Side-chain substitutions in a minibinder against a Sulfurovum TRX domain

A binder at this site had to cover exposed aromatic and aliphatic side chains, pair with the edge of a β-strand, and accommodate the mostly acidic residues around them. The target was the spermatogenesis-associated protein 20-like TRX domain-containing protein of an unclassified Sulfurovum, and the binder was a 65-residue miniprotein.

Target sequence: MLKSQGIITAIIWIGLLFSYVYGEETIQVVHQQVGTPPAYEKLSWETDMDHAFERAKKEHKNVMIMVEDTRCKWCKNIKKGALSDPKVQDKLQSYILLKVQRSDKKNANRIEDFTGAIPSFYFMQPDQEVFESVVGYFATEDFLDFLKVLEEENEVFDL

Starting binder: MEKLFFVLVIVFYPETGTHDLFYYPELTKKQAKEIVEFFESLPYEYIVMISQRKKLIEKRYRDYQ

Backbone model:
Amino acid sequence: MLKSQGIITAIIWIGLLFSYVYGEETIQVVHQQVGTPPAYEKLSWETDMDHAFERAKKEHKNVMIMVEDTRCKWCKNIKKGALSDPKVQDKLQSYILLKVQRSDKKNANRIEDFTGAIPSFYFMQPDQEVFESVVGYFATEDFLDFLKVLEEENEVFDL
Amino acid sequence: MEKLFFVLVIVFYPETGTHDLFYYPELTKKQAKEIVEFFESLPYEYIVMISQRKKLIEKRYRDYQ
């Protein structure tokens, strides 16, 4: 263990010295956390719960609530993955999208099925009846398949 | 009627590159919340997956075995 720490330290120092000798243009940037990806930003999120459900009634759409937190690793991962996928985004167009912070007790406490775990997704009728929920990180294909099943179930009920 | 949840927890061990699976079928919401709180208290990276859909969670359980 100590030997491997020494090797890592030496690699970093060699990199810095090399950059110093040959100029700053060769300096390697320390890895940084990537911000919200551009494809995820195509989604339009409500943040006002009352406004979201008023829109849902007016537009005759169900609501998908995502409960998240700004420092949640798996929330960032699903934003980079499933929520950035064009096929998933096409399915989500049929919903009013509402984003709720876990720390927002006023709004988070209004969600009957909420267990505290994030990311989590709640599918509600305009009257706020929860008809589906799922918690956790899911790969893009699994989330897409889940949305397809949910769409099929609602299609049958409409007939 | 009491909703029942299927809970899968995956705990990751970076030292060995391995993981553990913990599967809890047919929990109440209260029991699911207690599971979440327990794993949140541990010093390990983990993923919690919860659904009322047994097949969704059991597929993930098989995928990680």

Every structure and outcome here reflects a computed view of the interface rather than a laboratory measurement. Each variant was made from the best design so far and compared with it, and substitutions were carried forward only where stated.

1. Ile50→Thr altered a residue in binder strand 3 that lay against target Val135 and shared a backbone hydrogen bond with it. The predicted effect on binding was unfavorable. Threonine kept both interactions, and binder Glu40 gained a salt bridge to target Arg102. The contacts did not explain the decline, though isoleucine may have fitted the surface better.

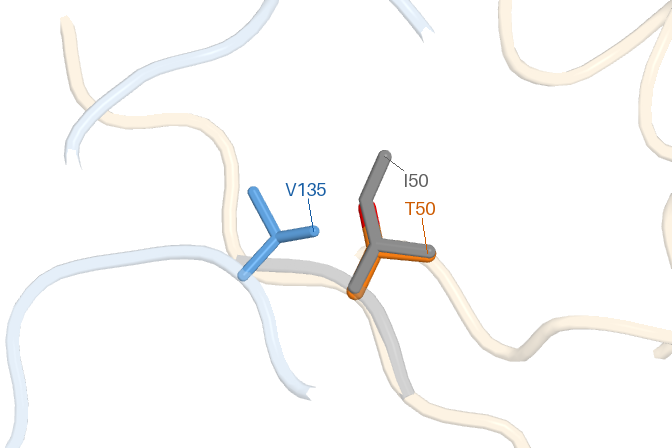
Ile50→Thr beside target Val135, with the old binder laid onto the new pose and the old side chain gray, the new one orange and target residues blue. Each close-up shows one of several predicted models, with close polar atoms joined by dashes; the text follows the consensus of the predictions, so the two can differ.

2. Met49→Arg replaced a strand 3 residue that rested on target Phe138. The variant was predicted to fall behind the best design so far. Arginine still touched Phe138 and added a hydrogen bond to the backbone of target Tyr137, which perhaps did not repay the cost of placing a charge against an aromatic patch.

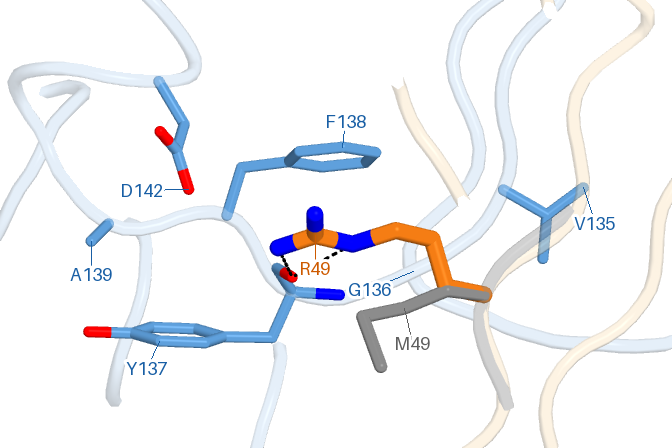
Met49→Arg near target Tyr137, Phe138 and Asp142.

3. Arg53→Lys changed a binder loop residue that formed salt bridges with target Glu132 and Glu153 and leaned on Phe146. Predicted affinity was greatly reduced. Lysine retained those contacts and also reached target Val149, so no lost partner accounted for the result. Arginine's broad, flat guanidinium group may have spanned the carboxylates with better geometry.

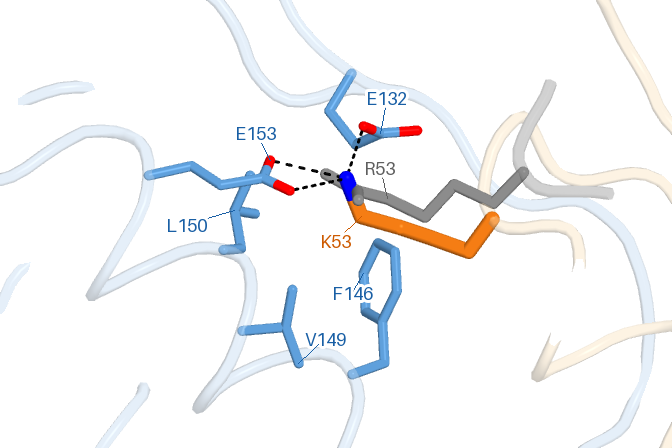
Arg53→Lys among target Glu132, Phe146, Val149 and Glu153.

4. Ser51→Gln lengthened a strand 3 residue that only grazed target Glu132, Ser133 and Val134. This variant was expected to bind far less tightly than the best design so far. It could not be placed reliably on the target, possibly because glutamine needed more room than the paired strands allowed.

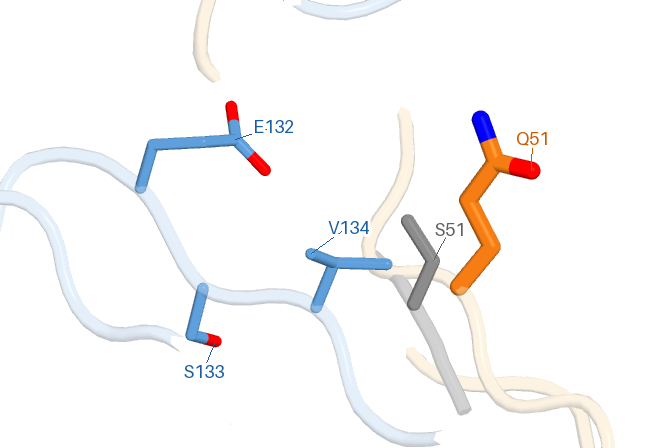
Ser51→Gln laid onto the earlier design's pose, beside target Glu132, Ser133 and Val134.

5. Arg53→Asn exchanged the loop arginine that contacted target Glu132, Glu153 and Phe146 for an amide. Modelled binding moved sharply downward, and the binder's position became uncertain. Asparagine lacks both charge and reach, but the lysine result suggested that the guanidinium group itself also mattered.

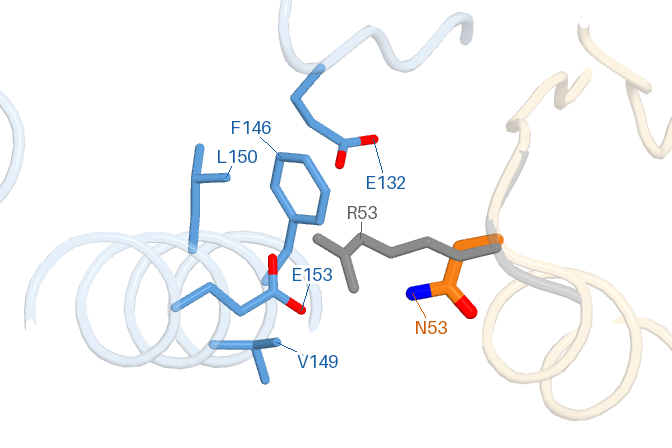
Arg53→Asn laid onto the earlier design's pose, near target Glu132, Phe146 and Glu153.

6. Val36→Leu enlarged a residue in binder helix 1 that sat against target Ala117. The substitution severely impaired predicted binding, and no dependable arrangement of the complex emerged. The helix may have approached this target loop too closely to admit a longer side chain.

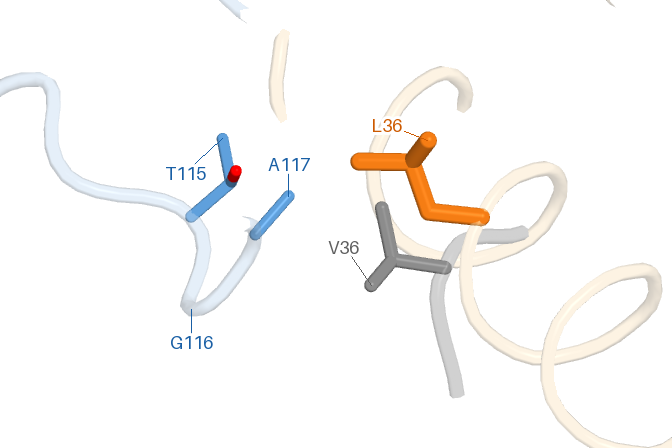
Val36→Leu beside target Thr115, Gly116 and Ala117.

7. Ile50→Val removed one carbon from the strand 3 residue paired with target Val135. The computed verdict was strongly unfavorable, with no trustworthy placement of the binder. Isoleucine's exact shape seemed important. Hydrophobicity alone could not be the reason, because the more polar threonine had cost less.

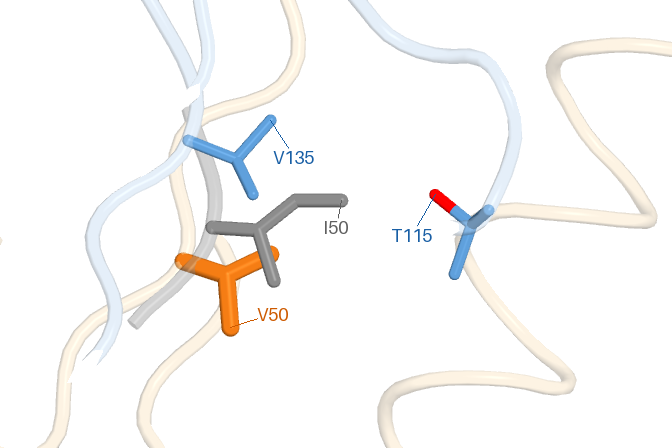
Ile50→Val with target Thr115 and Val135.

8. Ile57→Met altered a residue in binder helix 2 that had no persistent target contact. The prediction put it far behind the best design so far. Methionine found no steady partner either, but the binder shifted, separating its Leu56 from target Phe138 and breaking the salt bridge from its Lys59 to target Asp142. Isoleucine may have helped to position the helix.

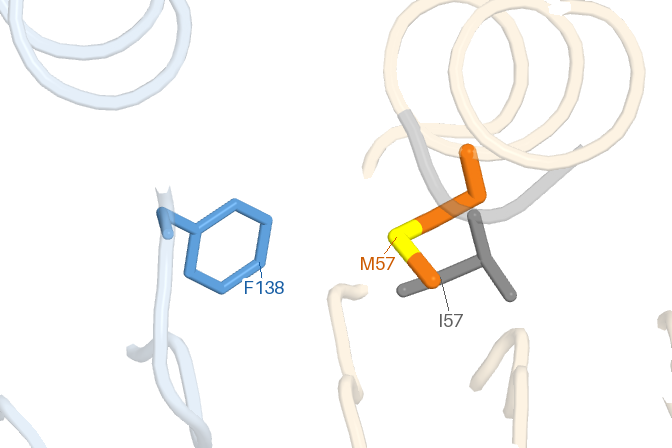
Ile57→Met near target Phe138.

9. Lys33→Asn shortened a helix 1 residue that brushed target Thr115. Predicted affinity was reduced. Asparagine settled against Thr115, while binder Val36 lost its contact with target Ala117, suggesting that the new interaction came at the expense of a more useful one.

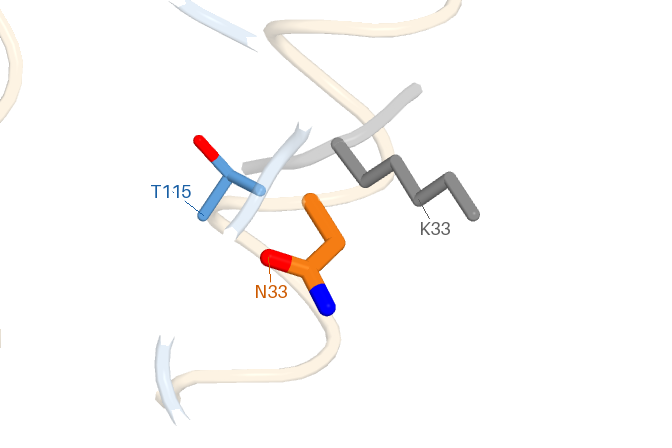
Lys33→Asn beside target Thr115.

10. Lys29→Arg changed a helix 1 residue that hydrogen-bonded to the backbone of target Glu112 and touched Asp113. The variant was expected to bind about as tightly as the best design so far. Arginine formed salt bridges with both acidic residues, and binder Val36 and Lys59 gained packing against target Thr115 and Asp142, respectively. These gains may only have offset the lost backbone hydrogen bond.

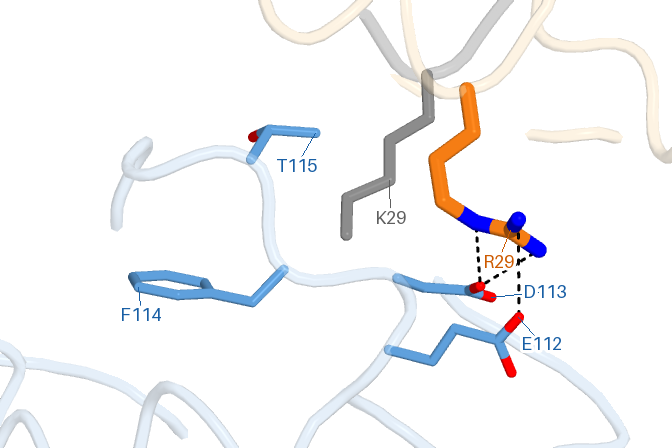
Lys29→Arg with target Glu112, Asp113, Phe114 and Thr115.

11. Ile50→Tyr put an aromatic ring at the strand 3 position opposite target Val135. Modelled binding moved downward. Tyrosine preserved the Val135 interactions and hydrogen-bonded to target Thr115, while binder Lys29, Met49 and Leu56 all gained packing. The added contacts apparently did not make up for isoleucine's fit.

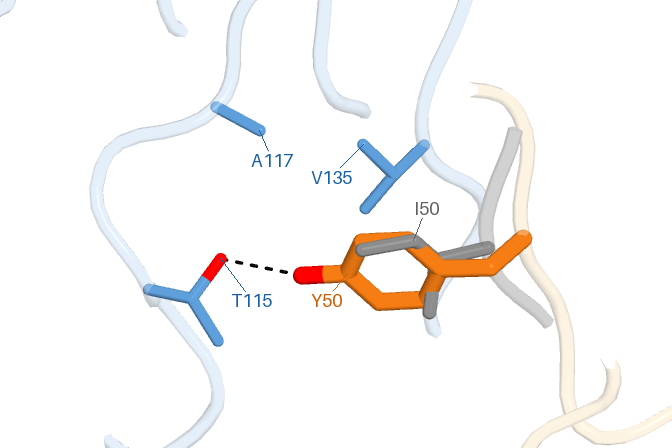
Ile50→Tyr with target Thr115, Ala117 and Val135.

12. Ile50→Lys introduced a flexible, charged side chain where isoleucine had covered target Val135. This greatly impaired predicted binding and left the binding geometry unresolved. Lysine probably matched the surface poorly, and partly burying its charge would have added a further cost.

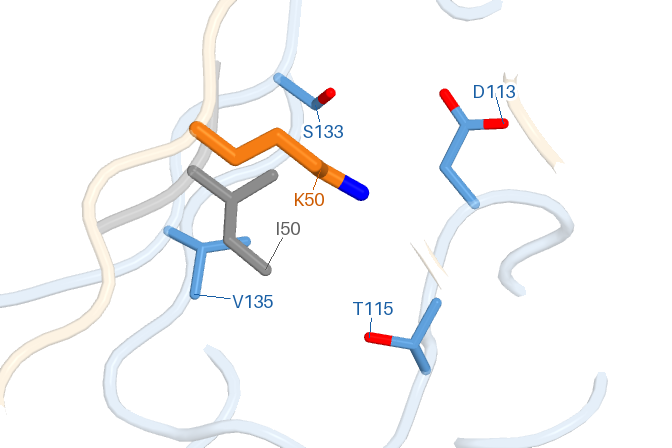
Ile50→Lys among target Asp113, Thr115, Ser133 and Val135.

13. Phe5→Ile replaced a binder loop residue in marginal contact with target Asp113 and Ser133. The predicted effect was neutral. Isoleucine made no lasting target contact. The salt bridge to target Asp113 passed from binder Lys3 to Lys29, which lost its hydrogen bond to the target Glu112 backbone, in what seemed an even exchange.

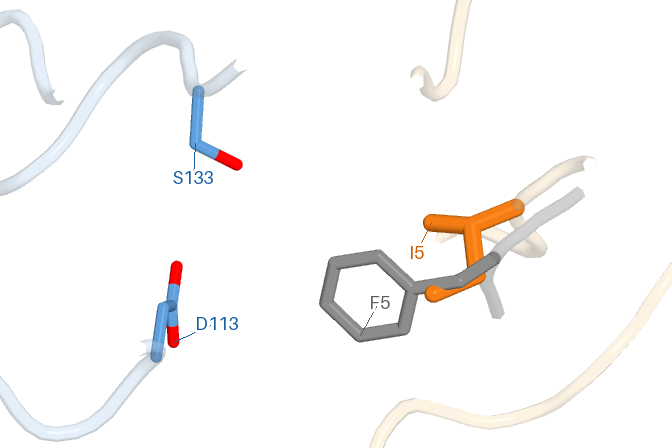
Phe5→Ile near target Asp113 and Ser133.

14. Ile47→Leu moved the branch point of a strand 3 side chain that lay against target Trp74. The variant was predicted to come out ahead of the best design so far, and it was carried forward. Leucine kept the Trp74 contact and also reached target Tyr137. Branching farther from the backbone probably let the same nonpolar volume engage both rings.

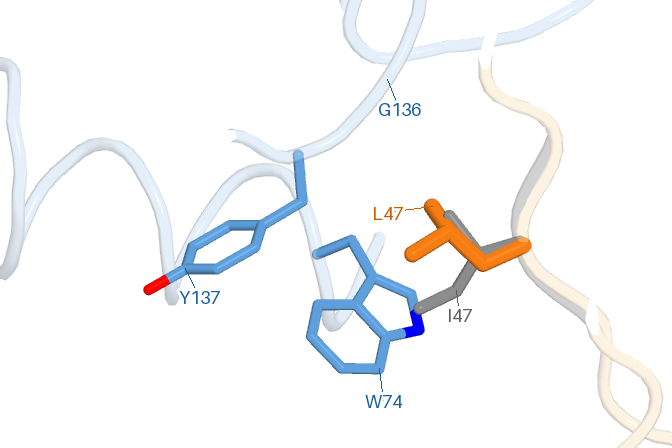
Ile47→Leu with target Trp74, Gly136 and Tyr137, the old binder laid onto the new pose.

15. Val48→Glu placed an acid at a strand 3 position that lightly touched target Ala117, Val135 and Gly136. Predicted affinity was greatly reduced relative to the Leu47 design, and no reliable pose was found. A carboxylate facing this nonpolar patch would probably have shed water without gaining a partner.

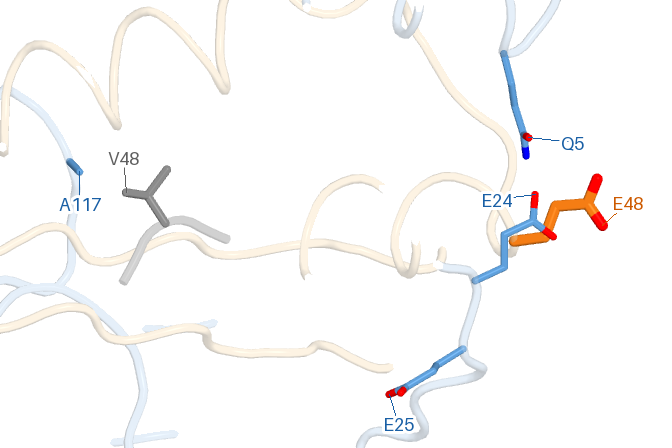
Val48→Glu laid onto the earlier design's pose, with target Gln5, Glu24, Glu25 and Ala117.

16. Tyr46→Val removed a strand 3 ring that only skimmed target Trp74. The variant was expected to bind more tightly than the best design so far, and Val46 was retained alongside Leu47. Valine itself hardly touched Trp74, but binder Glu45 gained a hydrogen bond to it and packing against target Lys73. Binder Leu56 reached target Phe146, while binder Met49 left target Phe138. The benefit was probably indirect, perhaps reflecting valine's preference for β-strands.

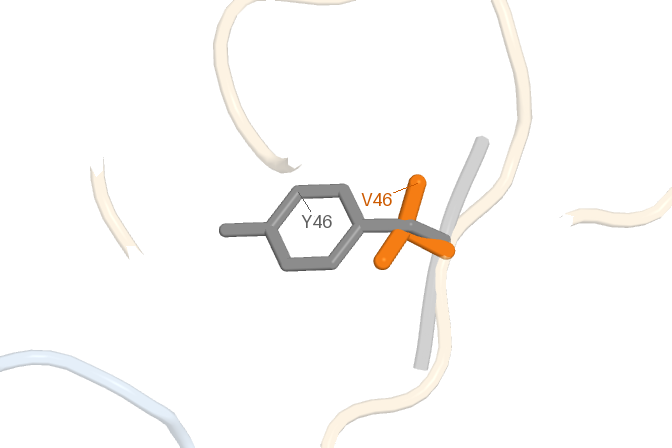
Tyr46→Val, with no target residue close enough to be drawn.

17. Thr18→Ser removed a methyl group from a residue in binder strand 2 that lacked a steady target partner. Modelled binding moved neither up nor down. Serine also stayed clear of the target, which probably explained the tolerance, although binder Arg60 gained a hydrogen bond to the backbone of target Tyr137.

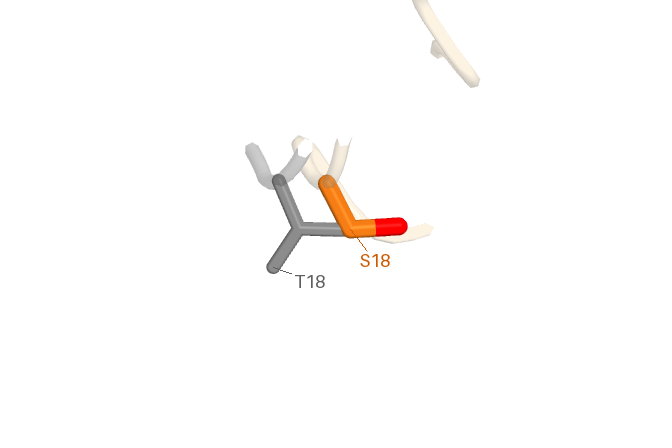
Thr18→Ser, with no target residue near enough to show.

18. Arg60→Gln neutralized a helix 2 residue that lay on target Phe138 and formed a salt bridge with Asp142. The substitution improved predicted binding and was carried forward. Glutamine stayed on Phe138 and hydrogen-bonded to Asp142. Binder Met49 and Ile57 gained packing against Phe138, as did binder Lys59 against Asp142, though binder Leu56 lost target Phe146. The smaller amide may have let its neighbors close around the Phe138 ring.

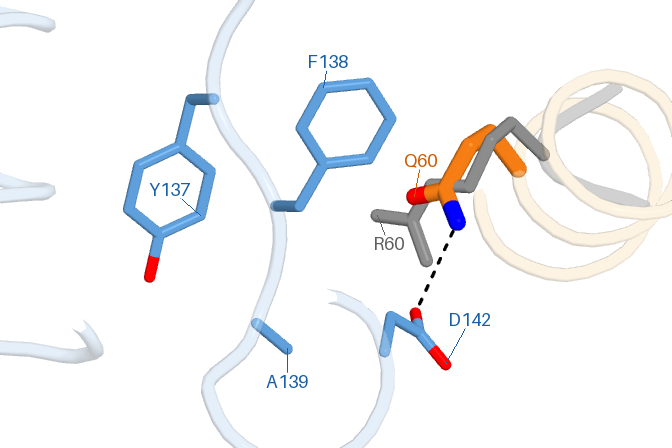
Arg60→Gln with target Tyr137, Phe138, Ala139 and Asp142.

19. Asp20→Thr removed a charge from a strand 2 position with no sustained target contact. The computed effect on binding was neutral. Threonine likewise remained outside the interface, and binder Ile57 lost its contact with target Phe138, suggesting that this contact alone contributed little.

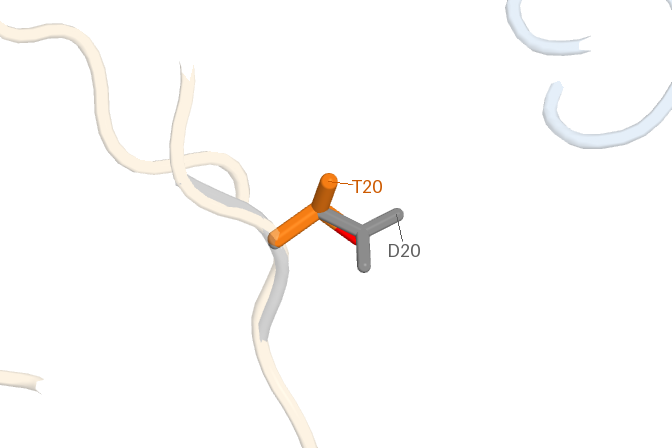
Asp20→Thr, with the old binder laid onto the new pose and no target residue close enough to be drawn.

The best design overall combined Tyr46→Val, Ile47→Leu and Arg60→Gln. It ranked far above the starting binder in predicted binding, and its interface was modelled with confidence.

Final binder: MEKLFFVLVIVFYPETGTHDLFYYPELTKKQAKEIVEFFESLPYEVLVMISQRKKLIEKQYRDYQ

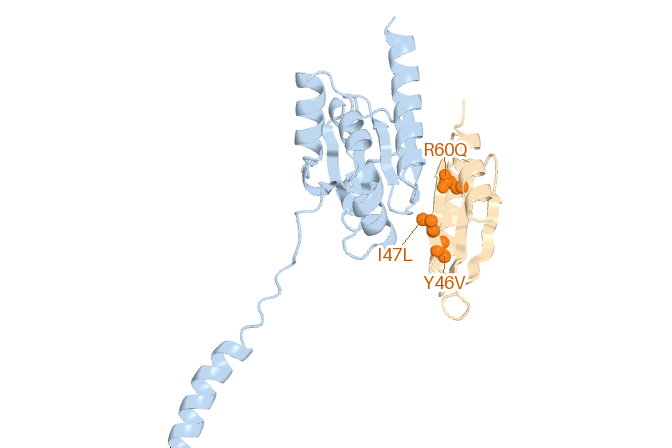
The final complex, with the target pale blue, the binder pale orange and the side chains that differ from the start as orange spheres.

The predictions favored a binder whose strand 3 paired with target Val135 and presented closely fitted nonpolar side chains: Ile50 against target Val135 and Thr115, Leu47 against target Trp74 and Tyr137, Met49 against target Phe138, and Val48 against target Ala117. Compact residues were preferred at binder positions 36, 46 and 51. Around this core, the predictions favored binder Arg53 between target Glu132 and Glu153, a neutral Gln60 beside target Phe138 and Asp142, and retention of binder Lys33 and Ile57.

The changes to avoid, on the same computed evidence, were charges at binder positions 48 to 50, added bulk at 36 or 51, and even conservative replacements of Ile50 or Arg53. Additional contacts alone were a poor guide to predicted binding, which seemed to depend more on the shape of the side chains that made them.